Client: The target is a TfoX family protein: MGHKPKPPSGGFVIECRRMAFDEQLAKRIQNIVGKKKAVMSKQMFGGIAFMLDGKMFVGVVGDDLMVRVGKEQGPELLEREGARPMDFTGKPMAGYLYVDETGFRSDAELEEWIGYATRFVKTIKK
The starting minibinder is: QNFKGLSIEEKYDVLFIMLMRLGNLQRQLIRSGGMDEEAMREFEELKKIARELIEELEKAEAAEQ

Predicted starting complex, target first:
Amino acid sequence: MGHKPKPPSGGFVIECRRMAFDEQLAKRIQNIVGKKKAVMSKQMFGGIAFMLDGKMFVGVVGDDLMVRVGKEQGPELLEREGARPMDFTGKPMAGYLYVDETGFRSDAELEEWIGYATRFVKTIKK
Amino acid sequence: QNFKGLSIEEKYDVLFIMLMRLGNLQRQLIRSGGMDEEAMREFEELKKIARELIEELEKAEAAEQ
């Protein structure tokens, strides 16, 4: 049996249209942050972004966690398991990281990553 | 697009969104083996725009002190 009865053709196309990001990871994030009234989420561009007091701080792109941690703590956090720089332009984008699943296998690890982003965003002056 | 009229933090939100899209486009290009010409074109164009925004934000931070 090559695959289950779900539509066999265009499955990845359908996934791109409906679920271009790991919904289980998004649910894990929502469970960690969902008790805070100041947090909202929005699906966009095939991913989902979370906002704290209107500032984007955590997201999901594909199977990866995306975090805004600020340029001061970014270099140290890049040394943690699963962390990767965003360097689309030829240089690492200071203060933004991707983290693959090896960096958030447990909910405690995921909560740590969200915490770095939360604490950073709370330091931003208005 | 033009970034004038946005606050510094609004520009960081725009940058967050662009980085999400770039990440998704990169995944799409990897899956297609680089054969999706439309995705490649969008990826290259968005990189240029993101670079401009990053430079603008770096200048804004330098001007603060």
How does it sit?

Consultant: Helix 1 lays F16, I17, L19 and M20 across a largely hydrophobic face that includes target M44, M56 and M66. Helix 2 meets target F88, T89 and M93. Binder E9 and E61 form salt bridges with target R68 and K71. All structures and binding outcomes here are predictions, with no measurements behind them.

Client: Is A to Y at position 50 favourable or unfavourable?

Consultant: Favourable, as predicted, so it becomes the incumbent. Alanine on helix 2 has no steady contact, whereas tyrosine reaches target T89 and M93, probably burying more surface.

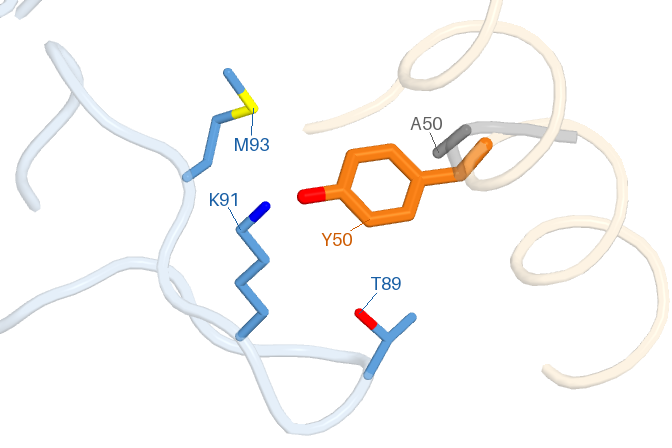
A to Y at position 50 beside target T89, K91 and M93, with the old side chain gray, the new orange and the target blue. Each close-up shows one of several predicted models, with close polar atoms joined by dashes; a bond that most other predictions lack is treated as absent in the text.

Client: True or false: D to I at position 13 costs binding.

Consultant: True, the predicted loss is large. Aspartate only grazes target G54, K55 and M56, and isoleucine finds no steady partner. Binder E9 also loses its salt bridge, suggesting a wider disturbance.

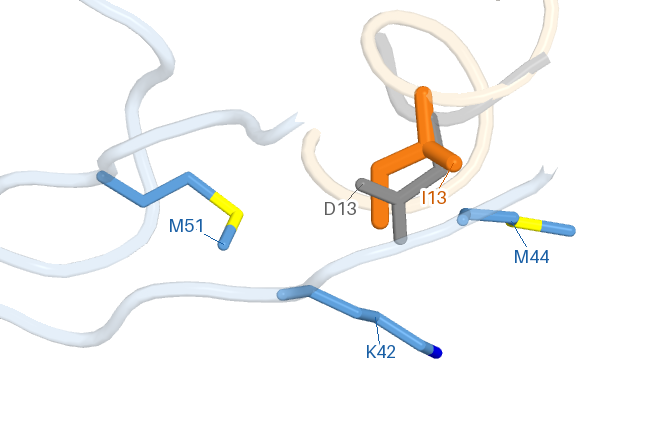
D to I at position 13 near target K42, M44 and M51, with the old binder overlaid on the new pose.

Client: Does K to R at position 47 improve binding?

Consultant: No, predicted binding stays about the same. Both long cations rest against target T89, and arginine trades packing on target F88 for a hydrogen bond to its backbone.

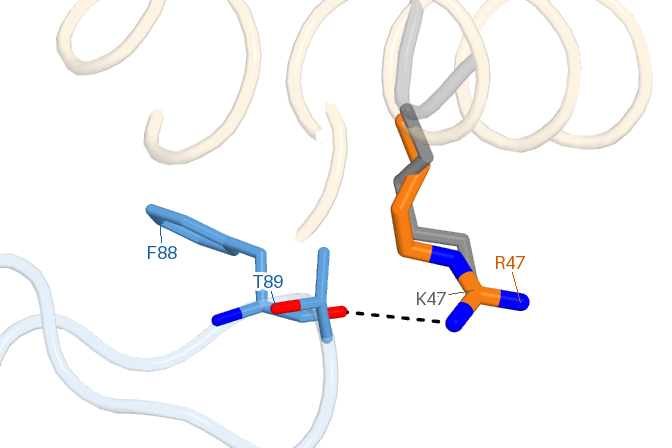
K to R at position 47, with target F88 and T89.

Client: How would you rate R to H at position 21?

Consultant: It looks neutral in the prediction. Either side chain lies against target F45, so the positive charge seems dispensable.

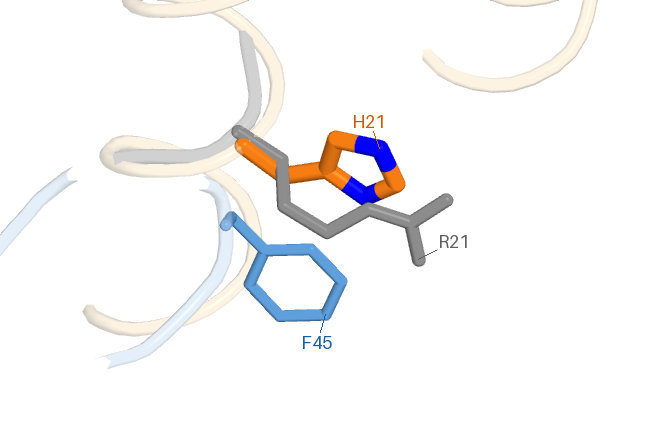
R to H at position 21, with target F45.

Client: Would Q to T at position 28 cost binding?

Consultant: No, predicted binding is retained. Neither residue makes steady contact with the target.

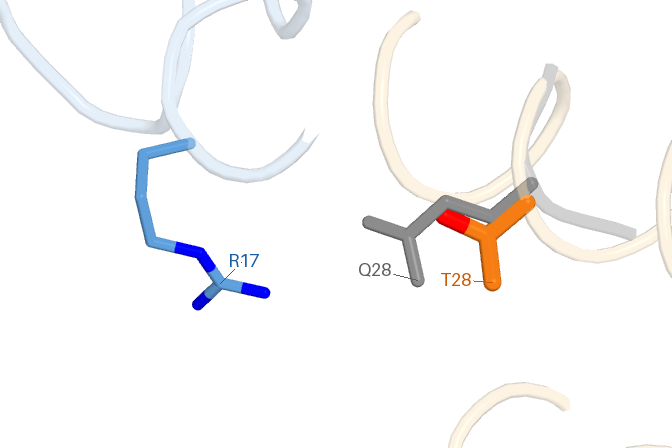
Q to T at position 28, with target R17.

Client: Does combining E to K at position 9, L to V at 22, K to R at 47 and R to E at 51 help?

Consultant: No, predicted binding is far worse. Binder K9 gives up the salt bridge to target R68 and lies against target K126, while binder E51 loses target T89. Positions 22 and 47 keep their partners. Reversing the charge at 9 is a plausible cause, though not isolated.

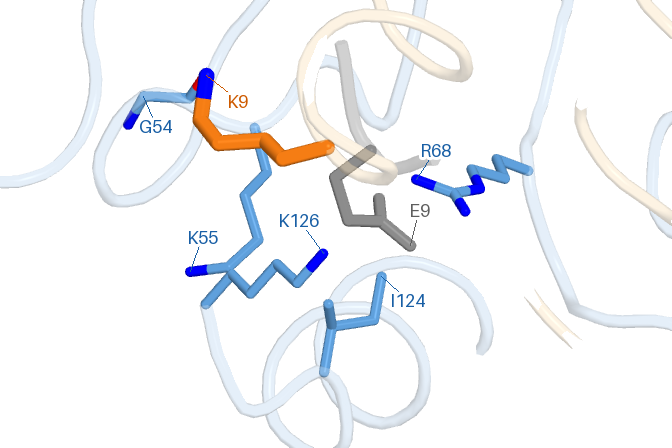
E to K at position 9, with target G54, K55, R68, I124 and K126.

Client: What is the verdict on E to Q at position 9, I to F at 17, R to Q at 21 and R to S at 27?

Consultant: Strongly unfavourable, by prediction. A hydrogen bond replaces the salt bridge to target R68, positions 17 and 21 both leave target F45, and serine loses target V61, G62 and D63. Any of these could contribute.

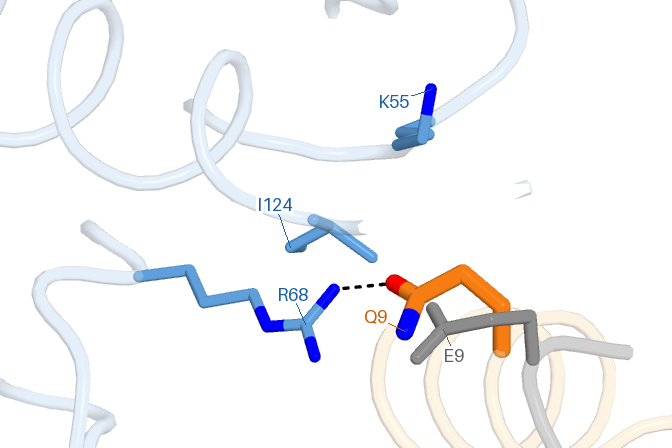
E to Q at position 9, with target K55, R68 and I124.

Client: True or false: Y to H at position 12, M to I at 20, Q to R at 26 and A to V at 39 together cost binding.

Consultant: False; this variant gains predicted binding and becomes the incumbent. Histidine adds hydrogen bonds to target R68 and Y96, where tyrosine only packs. Isoleucine keeps most of methionine's hydrophobic patch, arginine stays on target F88, and position 39 remains out of contact. The new bonds may help, but the credit is shared.

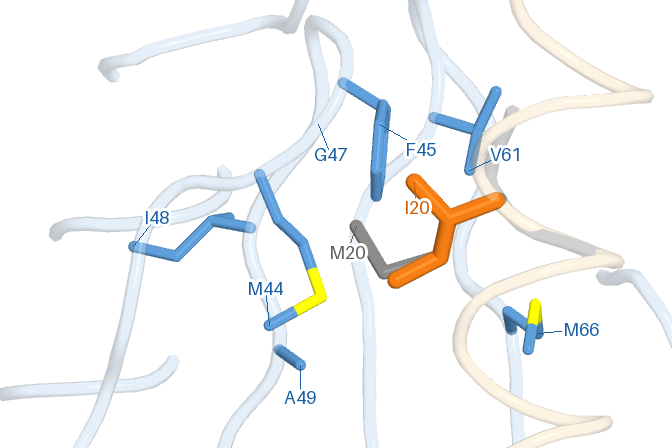
M to I at position 20, with target M44, F45, G47, I48, A49, V61 and M66.

Client: Is binding better with E to Y at position 9, L to K at 19, K to P at 47 and Y to L at 50?

Consultant: No, it is predicted to fall sharply. The salt bridge to target R68 goes, and leucine loses tyrosine's hold on target T89, K91 and M93. Lysine brings charge against hydrophobic target M66 and M86, and proline may strain helix 2.

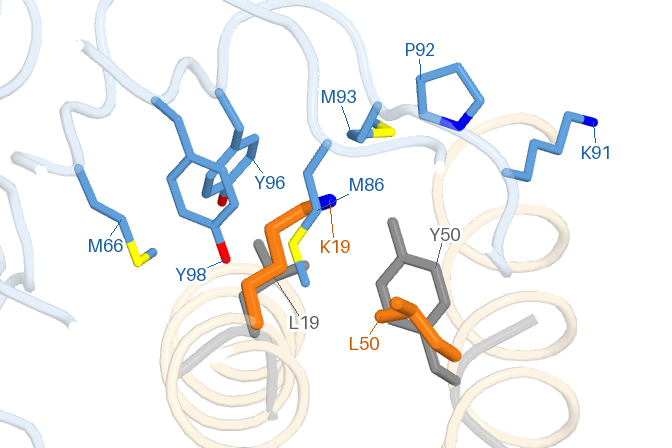
L to K at position 19 and Y to L at 50, with target M66, M86, K91, M93, Y96 and Y98.

Client: Favourable or unfavourable: H to R at position 12, R to K at 26, E to K at 58 and E to N at 61?

Consultant: Unfavourable, in the prediction. Arginine replaces histidine's hydrogen bonds with a like charge beside target R68. Salt bridges to target K91 and K71 vanish, and binder K58 now faces K91, so repulsion is a likely factor. Position 26 keeps its contact.

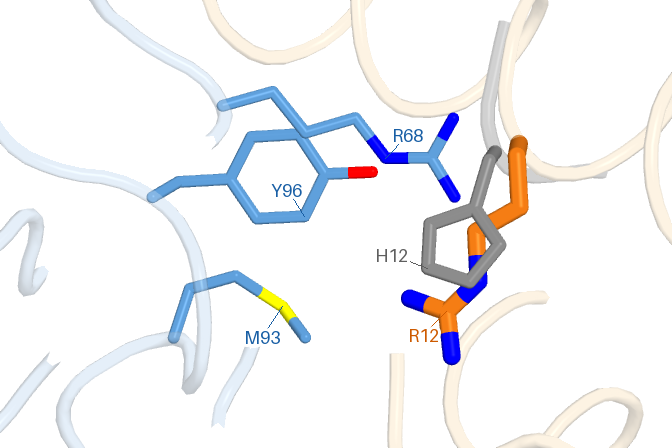
H to R at position 12, with target R68, M93 and Y96.

Client: Would L to A at position 15, F to V at 16, L to V at 19 and N to S at 24 cost binding?

Consultant: Yes, a loss is predicted. Alanine still touches target M93, but binder V16 no longer reaches target A49 or F57 through G59, and binder V19 keeps only target M86. Serine drops the hydrogen bond to target F45's backbone. The smaller side chains probably underfill the interface.

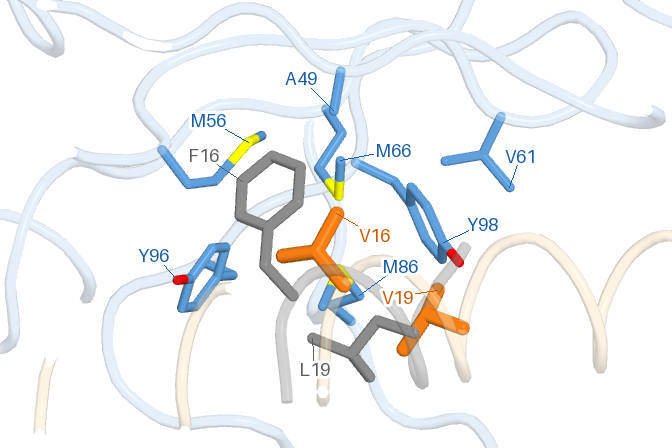
F to V at position 16 and L to V at 19, with target A49, M56, V61, M66, M86, Y96 and Y98.

Client: Do D to N at position 13, I to M at 20, R to H at 21 and Y to A at 50 raise binding?

Consultant: No, predicted binding holds about level. Asparagine adds a hydrogen bond to target G54's backbone, while positions 20 and 21 pack much as before. Alanine surrenders nearly all of tyrosine's contacts, so gains and losses may cancel.

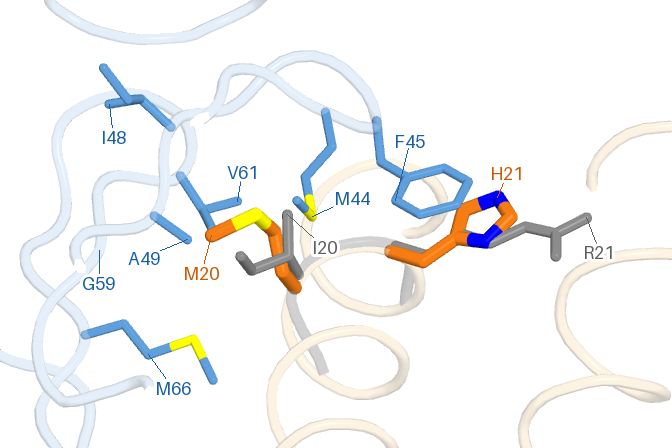
I to M at position 20 and R to H at 21, with target M44, F45, I48, A49, V61 and M66.

Client: How does N to D at position 24 rate?

Consultant: Neutral, as computed. Aspartate rests on target G46 instead of bonding to target F45's backbone, so that bond appears optional.

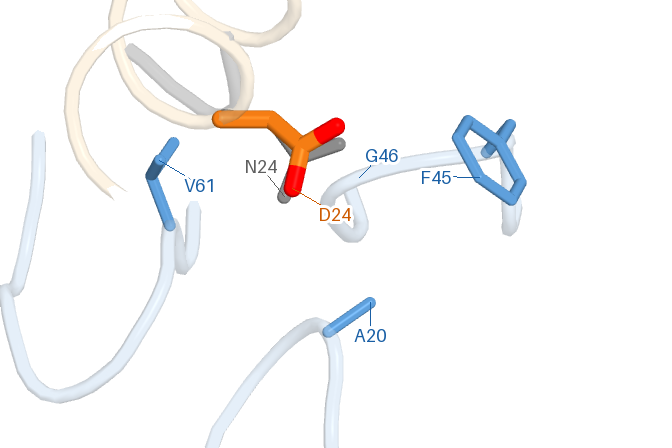
N to D at position 24, with target A20, F45, G46 and V61.

Client: True or false: D to N at position 13, R to H at 21, R to K at 27 and L to I at 57 weaken binding.

Consultant: False; predicted binding improves, making this the incumbent. Asparagine bonds to the backbone of target G54 as well as M56, and histidine stays on target F45. Lysine adds a salt bridge to target D64, and isoleucine packs against target M93, which leucine only brushes. No substitution can claim the gain alone.

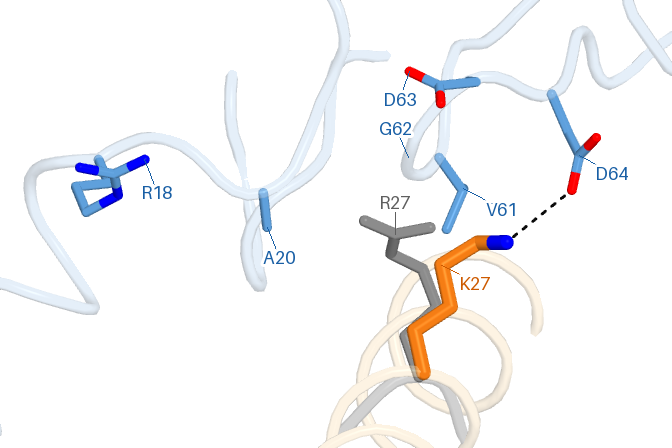
R to K at position 27, with target V61, G62, D63 and D64.

Client: Does binding rise with L to I at position 15, L to V at 22, Y to Q at 50 and E to K at 61?

Consultant: No, the predicted drop is large. Positions 15 and 22 keep their partners, but glutamine touches only target F88, losing the hydrogen bonds to target T89, K91 and M93. Lysine turns the salt bridge with target K71 into a probable repulsion.

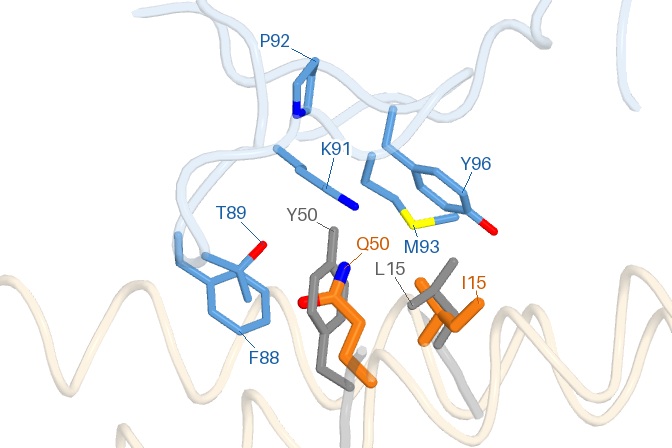
Y to Q at position 50 and L to I at 15, with target F88, T89, K91, P92, M93 and Y96.

Client: Is R to E at position 26 favourable?

Consultant: It is predicted to be neutral. Both residues lean on target F88, apparently regardless of charge.

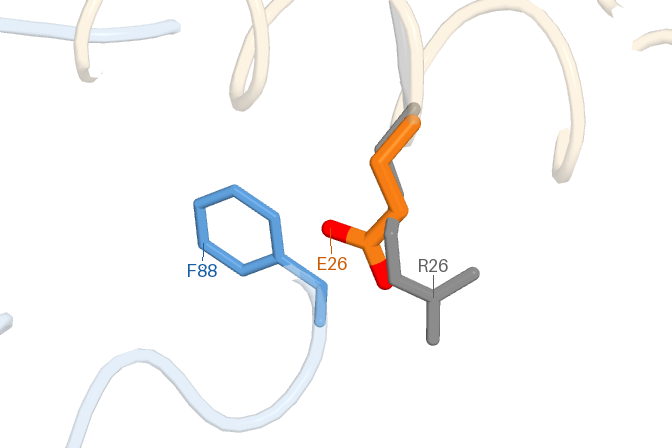
R to E at position 26, with target F88.

Client: Would K to R at position 27 sacrifice binding?

Consultant: No, binding is expected to hold. Arginine keeps target V61 and G62 but loses the salt bridge to D64, which therefore seems to matter little.

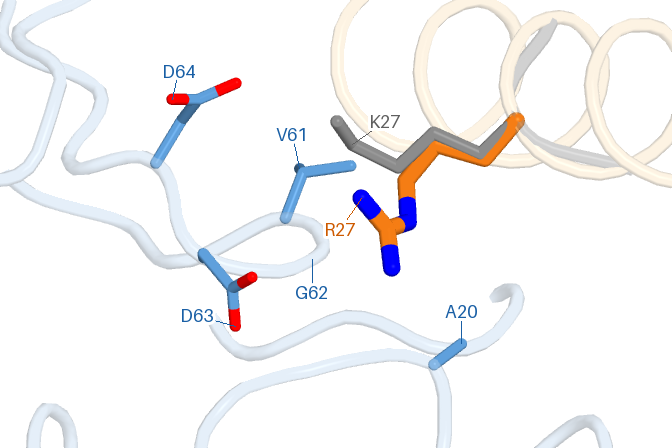
K to R at position 27, with target V61, G62, D63 and D64.

Client: Does R to K at position 26 help?

Consultant: No, computed binding barely changes. Lysine offers target F88 a similarly long side chain.

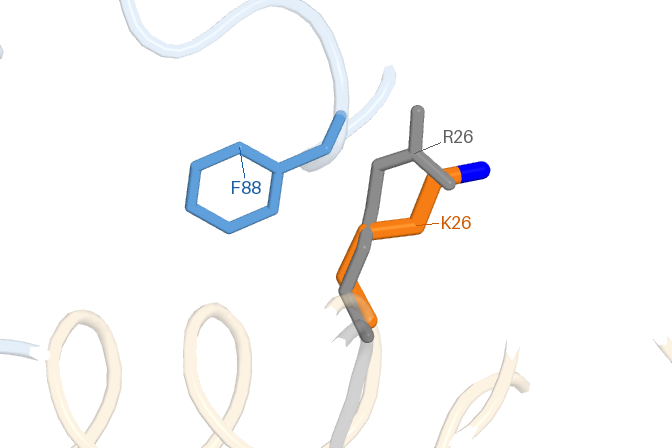
R to K at position 26, with target F88.

Client: What is your call on N to Y at position 13?

Consultant: Neutral, by prediction. Tyrosine gives up the backbone hydrogen bonds but keeps target M56 and adds packing on target M51, which may compensate.

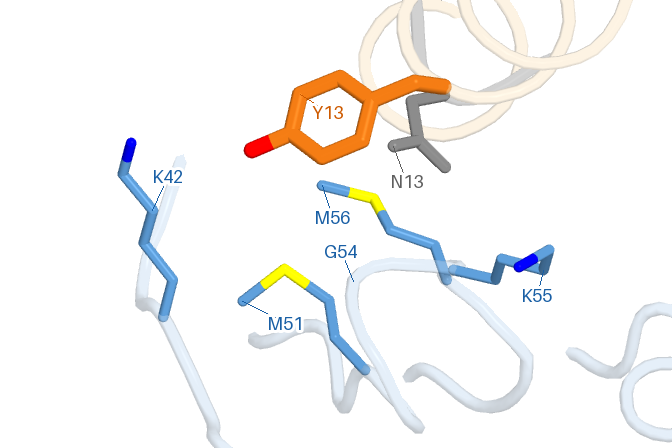
N to Y at position 13, with target K42, M51, G54, K55 and M56.

Client: Which design is best overall?

Consultant: The incumbent carrying H12, N13, I20, H21, R26, K27, V39, Y50 and I57. It is predicted to bind far better than the start, with a confidently modelled interface: QNFKGLSIEEKHNVLFIMLIHLGNLRKQLIRSGGMDEEVMREFEELKKIYRELIEEIEKAEAAEQ

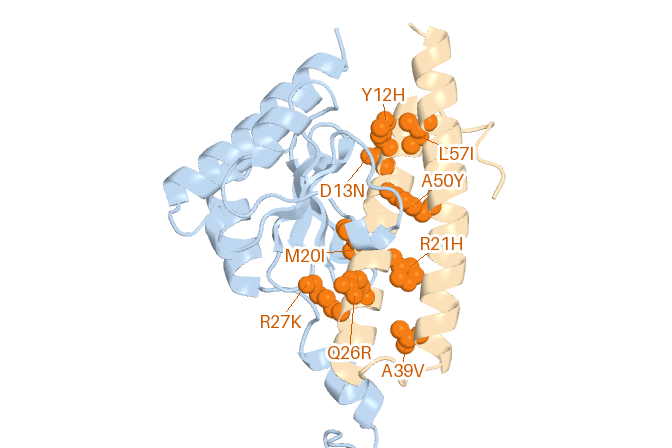
The final complex, with the target pale blue, the binder pale orange and side chains that differ from the start as orange spheres.

Client: What does this target want from a binder?

Consultant: The predictions favor a well-filled hydrophobic centre, with binder F16, I17, L19 and isoleucine or methionine at 20 covering target M44, M56, M66 and Y96. Tyrosine at binder 50, reaching the target's T89 to M93 stretch, is the only gain traced to a single substitution, though one combination tolerates its removal.

Around that centre, they favor glutamates at binder 9, 58 and 61 facing target R68, K91 and K71, and hydrogen-bonding histidine at 12, although this evidence comes from combined substitutions. Binder positions 21, 24, 26, 27, 28 and 47 accept some variation, and 13 takes aspartate, asparagine or tyrosine.

They argue against isoleucine at 13 and, less directly, against shrinking or charging the centre, proline within helix 2, and positive charges facing the target's basic residues.